How can an antibody grip a helical surface where acidic and basic side chains lie among aromatic and aliphatic ones? Charges need partners to repay the loss of water, while nonpolar groups need a close fit. The surface here belongs to a SiaC family regulatory phosphoprotein domain-containing protein from Cytophagales. Every structure and effect below is predicted, and none rests on measurement.

Target sequence: MKSIFIKQTNKSPEVNFNYDTGELKITGNSLVQNSYEFYTPLLEWIDDYVRAPKAKNTKVYIKVVYFTTDASGFFIKILKRLEQLAMANHLVIIKWYYEEGDVDMRETISMFKSLVPQLNLEPIVVKEVF

Starting antibody Fv: VH: EVQLQQSGPELVQPGASVKISCKTSGYFFTNYKMHWVKQSHGKSLEWIGGIRLGDGETSYKQSFKDKATLTVDKSSSTAYMELNSLTSEDSAVYYCATSSFEYWGQGTLVTVSA VL: DILLTQSPAILSVSPGERVSFSCRASQSIRFFLHWFQQRINGSPRLLIEYIDALESGIPSRFSGSGSGTDFTLTINSVESEDIADYYCQQSYGEVYTFGSGTKLEIK

The predicted pose of the binder on its target:
Amino acid sequence: MKSIFIKQTNKSPEVNFNYDTGELKITGNSLVQNSYEFYTPLLEWIDDYVRAPKAKNTKVYIKVVYFTTDASGFFIKILKRLEQLAMANHLVIIKWYYEEGDVDMRETISMFKSLVPQLNLEPIVVKEVF
Amino acid sequence: EVQLQQSGPELVQPGASVKISCKTSGYFFTNYKMHWVKQSHGKSLEWIGGIRLGDGETSYKQSFKDKATLTVDKSSSTAYMELNSLTSEDSAVYYCATSSFEYWGQGTLVTVSA
Amino acid sequence: DILLTQSPAILSVSPGERVSFSCRASQSIRFFLHWFQQRINGSPRLLIEYIDALESGIPSRFSGSGSGTDFTLTINSVESEDIADYYCQQSYGEVYTFGSGTKLEIK
């Protein structure tokens, strides 16, 4: 199974999913016009990963200041897949970084956390995400 | 929004072939998969196979390997399924669906005259 | 191929009742179990992915549970618009399979 890397653009985040280490990173803003086009390959990668992860542990790092409403649905789909992996005795830790004073992102992370109660989703407050 | 538009119903004779199209609305992905599903009258859904739209890589259920051929035309954003050597057992509605089965075509009725 | 057996074949209930649909796999499919609705003359519609993850736009009265070989779809309070056939589907094997289906009728 191959790792995936997508270079950041003005409208899309960098994506670095490393199959060998189990480190999954999303960094940047999601302003893509077609979220289905951008995120569907990532969901397919995640489907294959949760079937047979190579690493013992999965660590996810999310550094996103802004994303569209349709992109939030894809984040939820990623989190739900990882929740099932976590319930299958695989350590999954997700660190979601947000800026001090970003009430909207803090509340969004809280809402996501309520949707995946079996997942270790840790909101991390920082002065600057980028 | 993704829309899948399938070709219209087919009435064919035994032994003939039919080719069903499935056109995606407005875009085409290299890693995107298209699935094909059969539903005979009064019966459940049966997965036929899938095709990766970017490179044409296919997978088939064993029972359909000699019955169905999946292809793609990138320039028209259209996937195709050809069914050969038709018998009455091939009479069914055939669907195309996206990678996660999130979007489905409207179905194509194929009727093979007895 | 992995066989999915749904029971019962037909559920007949009154509006507002709670109903459960059973799906049993011939071998463990872990959490790779999904649920579909198909209304008369309609295409299948994805309801739930990976046991319990509701698709966008699906009412919260739908829920899923189970693991391994035994899975359940539940409608907490049936509405007339829920009249349909319901199918489970597995994506664990190389060959995807659908269950036999359960028809929901309203008395």

Numbering runs sequentially along each chain. Antibody residues are marked heavy or light, and the others are the target's. Each step modifies the template, the best design so far.

What do heavy F29Y and Y32H do in CDR-H1? Together they are predicted to impair binding. Heavy Tyr29 keeps phenylalanine's packing on Tyr36 and Glu37 and adds a hydrogen bond to Asn34. Heavy His32 still meets Tyr36 and Thr40, adding Pro41 and the Glu37 backbone. Heavy Ser99 stops packing on Glu44, a loss that may outweigh these gains.

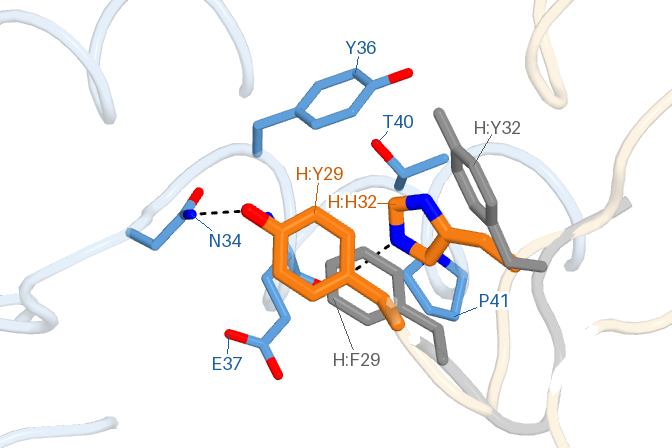
Heavy F29Y and Y32H near Asn34, Tyr36, Glu37, Thr40 and Pro41, with old side chains gray, new ones orange and target residues blue. In every panel, a dashed line is a polar contact in that particular model; the text follows the consensus of the predictions, so the two can differ.

How does light E49R fare with light Y92M? The pair falls far behind in the prediction, with no reliable pose. In the template, light framework Glu49 forms salt bridges with Lys77 and Arg81, and light Tyr92 in CDR-L3 bonds to Arg51 through its backbone. Arginine facing basic residues is the likelier problem, though neither substitution is tested alone.

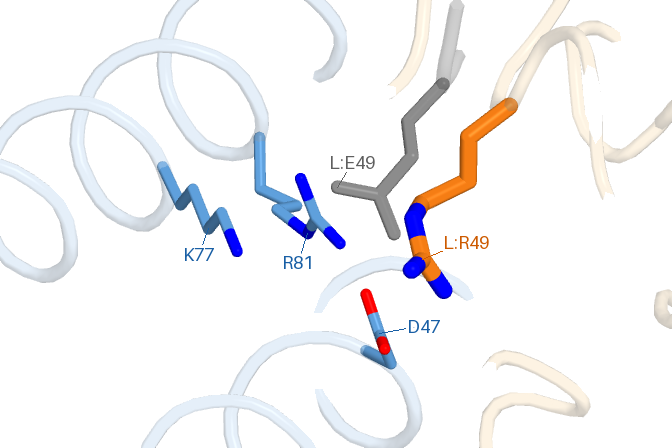
Light E49R with Asp47, Lys77 and Arg81.

What follows from heavy F29A with light Y92A? They are predicted to improve binding and enter the template. The alanines only graze Glu37 and Arg51, respectively. Heavy Tyr27 now packs on Glu37, and heavy Glu102 trades its Lys77 salt bridge for packing on Tyr36. Removing bulk may let neighbors settle better.

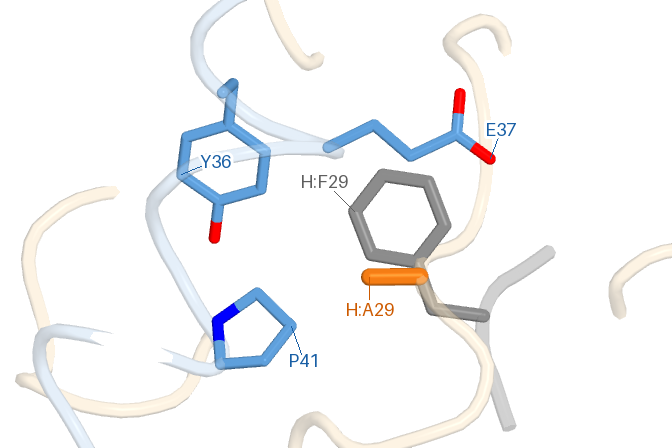
Heavy F29A beside Tyr36, Glu37 and Pro41.

What about heavy Y27E and A29P? This design comes out behind in the prediction. Heavy Pro29 packs on Glu37, but heavy position 27 exchanges a ring resting on Asn34 and Glu37 for a carboxylate near Glu37. Repulsion probably contributes, and proline may also constrain the loop.

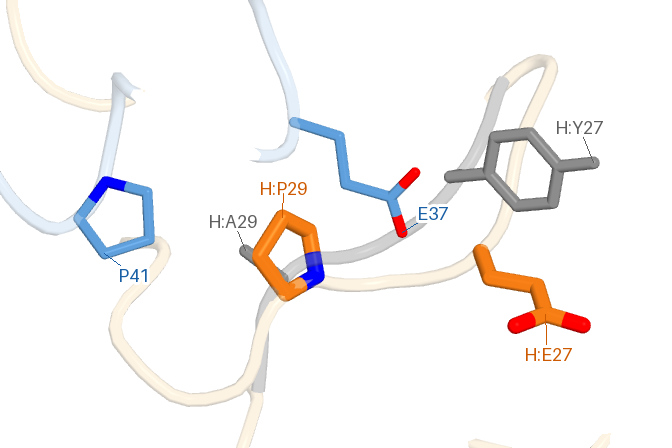
Heavy Y27E and A29P near Glu37 and Pro41, with the old binder overlaid on the new pose.

How do heavy A29F and light I51V compare with the template? They are predicted to diminish binding. The restored ring covers Asn34, Tyr36 and Glu37, but heavy Tyr27 loses its packing on Glu37 and heavy Tyr32 on Thr40, suggesting competition for space. Light position 51 in CDR-L2 only brushes Gln84 either way, although its role cannot be excluded.

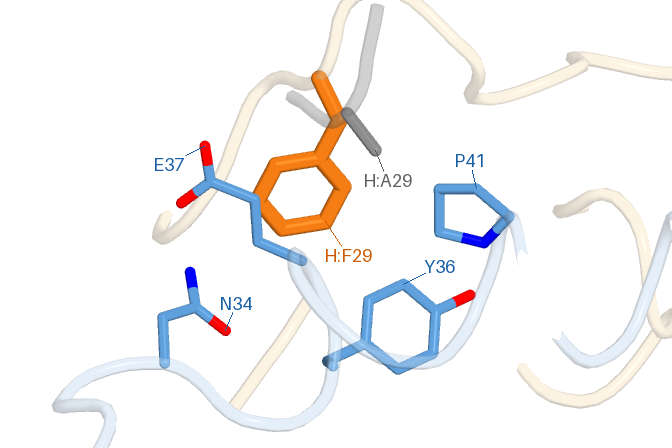
Heavy A29F with Asn34, Tyr36, Glu37 and Pro41.

What happens when heavy Y32H accompanies light Y50N? The design lands far behind in the prediction. Light Tyr50 in CDR-L2 hydrogen-bonds to Asp47, packs on Arg81 and bonds to Gln84 through its backbone, whereas asparagine hardly reaches Arg81. Heavy His32 shifts from Thr40 toward Glu37 and Pro41, while heavy Tyr27 and Lys33 lose contacts. Both regions change, so the cause is unresolved.

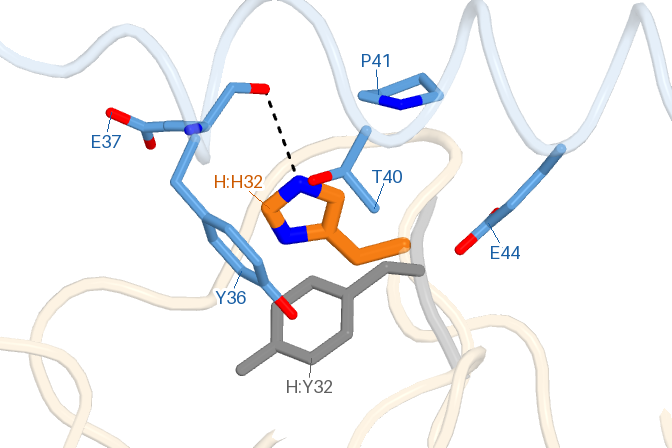
Heavy Y32H among Tyr36, Glu37, Thr40, Pro41 and Glu44.

What is the effect of heavy K33R with light D52N? They are predicted to boost binding and are carried forward. Heavy position 33 keeps its backbone hydrogen bond to Glu44, and light position 52 keeps its hydrogen bond to Gln84. These unchanged contacts explain neither the gain nor which substitution supplies it.

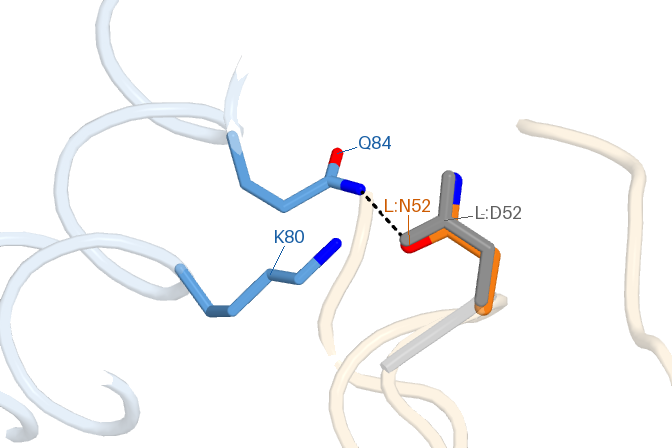
Light D52N near Lys80 and Gln84.

How does CDR-H3 respond to heavy S99K and S100Y? The pair is predicted to impair binding severely. Heavy Tyr100 reaches Leu43, Asp47 and the Glu44 backbone, where serine only skimmed Asp47 and Arg81. However, heavy Lys99 packs on Glu44 without serine's hydrogen bond. Heavy Arg33 loses its Glu44 bond, and packing on Tyr36 and Ala88 thins, so the added bulk may wedge the partners apart.

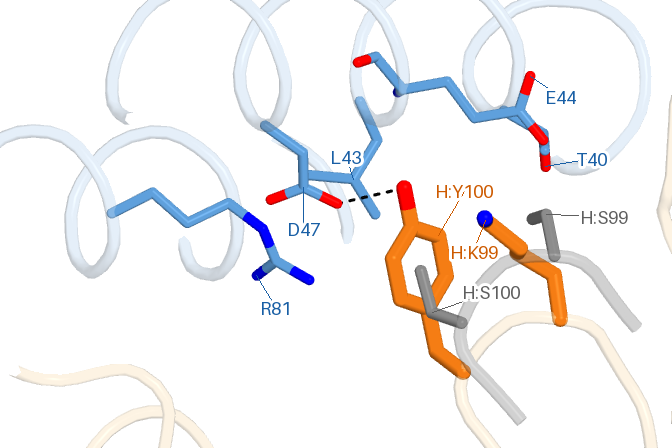
Heavy S99K and S100Y with Thr40, Leu43, Glu44, Asp47 and Arg81.

Where do light R30E and A53P leave the design? It comes out far behind in the prediction, without a dependable pose. In the template, light Arg30 in CDR-L1 hydrogen-bonds to the Arg51 backbone, and light Ala53 packs on Lys80. Glutamate cannot replace arginine as a donor, and proline may distort CDR-L2; either could be responsible.

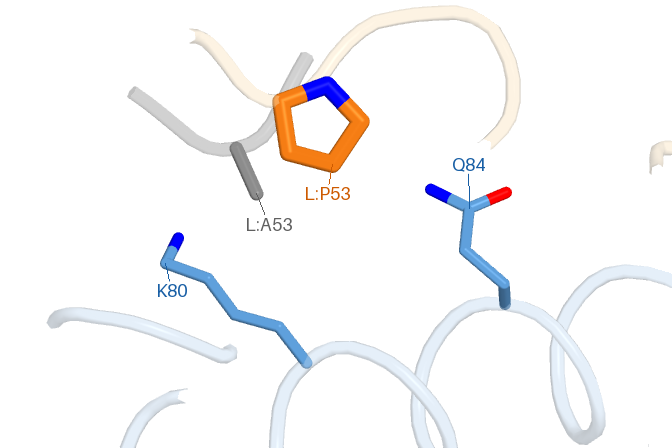
Light A53P beside Lys80 and Gln84.

What comes of heavy Y27R with light Y50H? They are predicted to diminish binding sharply. Heavy Arg27 packs on Glu37, which tyrosine only grazes in this template. Light His50 retains the Asp47 and Arg81 contacts but loses Gln84. Contacts elsewhere with Tyr36, Ala88 and Arg51 also disappear, suggesting a wider shift in fit.

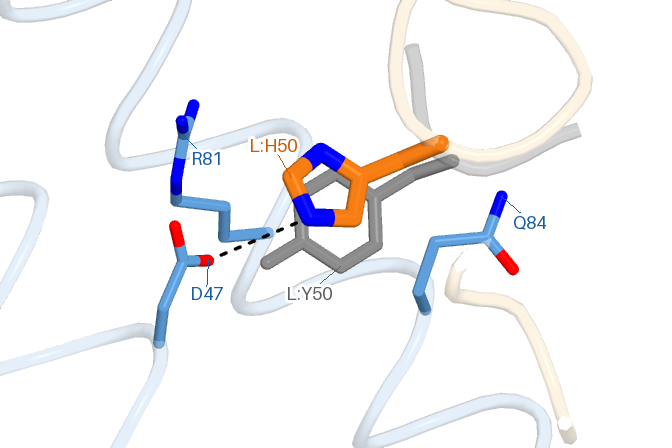
Light Y50H with Asp47, Arg81 and Gln84.

What does light Y50R do alone? It is predicted to impair binding greatly, and no trustworthy pose emerges. Arginine could in principle pair with Asp47, but it replaces the ring lying on Arg81 with a like charge, plausibly a poor exchange.

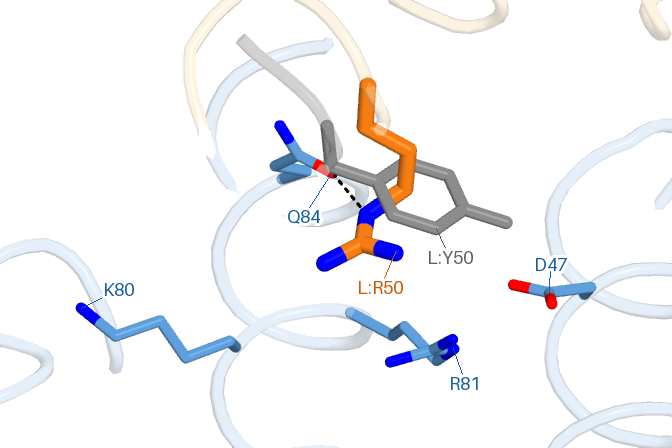
Light Y50R among Asp47, Lys80, Arg81 and Gln84.

And heavy R33M? This substitution falls far behind in the prediction. The backbone bond to Glu44 disappears, although heavy Tyr27 gains packing on Tyr36. Since lysine and arginine both support that bond, a positive side chain may help position the loop by this acidic patch.

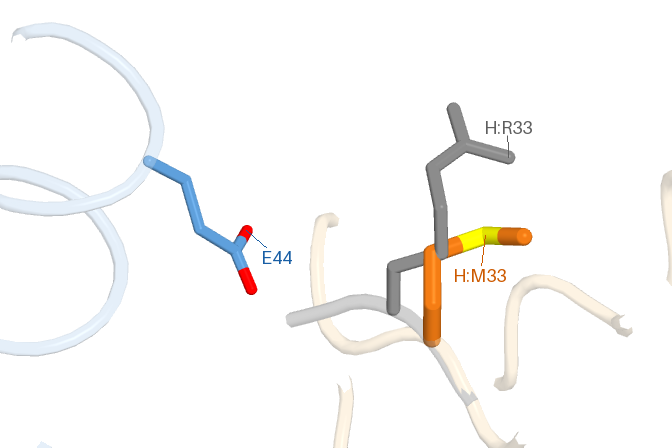
Heavy R33M beside Glu44.

How does light Y50N behave by itself? It is predicted to diminish binding drastically, leaving the pose uncertain. This substitution could therefore account for the earlier setback alongside heavy Y32H. Asparagine probably lacks tyrosine's reach toward Asp47 and its broad face for Arg81.

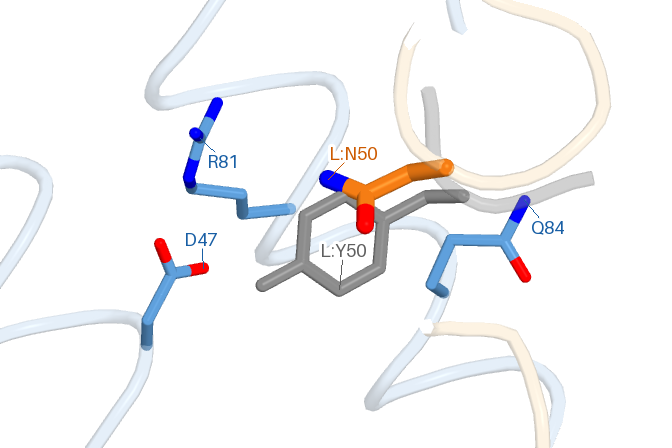
Light Y50N near Asp47, Arg81 and Gln84.

What does heavy F28T change in CDR-H1? It comes out ahead in the prediction and joins the template. Both side chains only brush Glu37, but heavy Arg52 in CDR-H2 gains a salt bridge with Glu44. The benefit seems indirect, perhaps from a small shift of the loops.

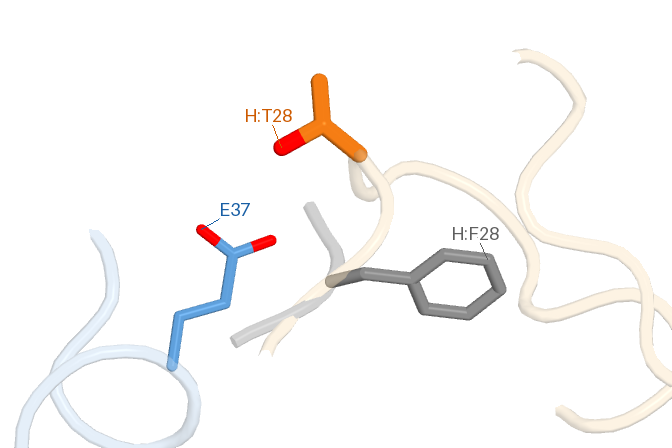
Heavy F28T near Glu37, with the old binder overlaid on the new pose.

The best design carries heavy F28T, F29A and K33R with light D52N and Y92A. It has a confidently modelled interface and comes out far ahead of the start in the prediction.

Its sequence: VH: EVQLQQSGPELVQPGASVKISCKTSGYTATNYRMHWVKQSHGKSLEWIGGIRLGDGETSYKQSFKDKATLTVDKSSSTAYMELNSLTSEDSAVYYCATSSFEYWGQGTLVTVSA VL: DILLTQSPAILSVSPGERVSFSCRASQSIRFFLHWFQQRINGSPRLLIEYINALESGIPSRFSGSGSGTDFTLTINSVESEDIADYYCQQSAGEVYTFGSGTKLEIK

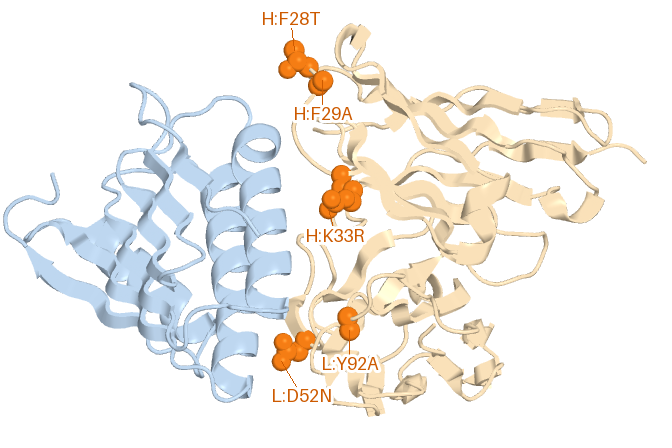
The whole final complex, target pale blue and binder pale orange, with side chains that differ from the start as orange spheres.

What, then, does this target want? The predictions favor tyrosine at light 50, spanning Asp47, Arg81 and Gln84, and a basic residue at heavy 33, near Glu44. These have the clearest support, along with threonine over phenylalanine at heavy 28. Paired substitutions suggest keeping heavy 29, 99 and 100 small, light 49 acidic and light 30 a hydrogen-bond donor.

In the final model, heavy Tyr32 and Tyr103 pack on Tyr36, heavy Ser99 and Arg52 engage Glu44, light Phe31 and Phe32 cover Val50, and light Glu49 and Glu55 meet Lys77. The predictions argue against replacing light Tyr50 or neutralizing heavy 33 and, more tentatively, against crowding the heavy loops or placing like charges near Glu37, Lys77 and Arg81.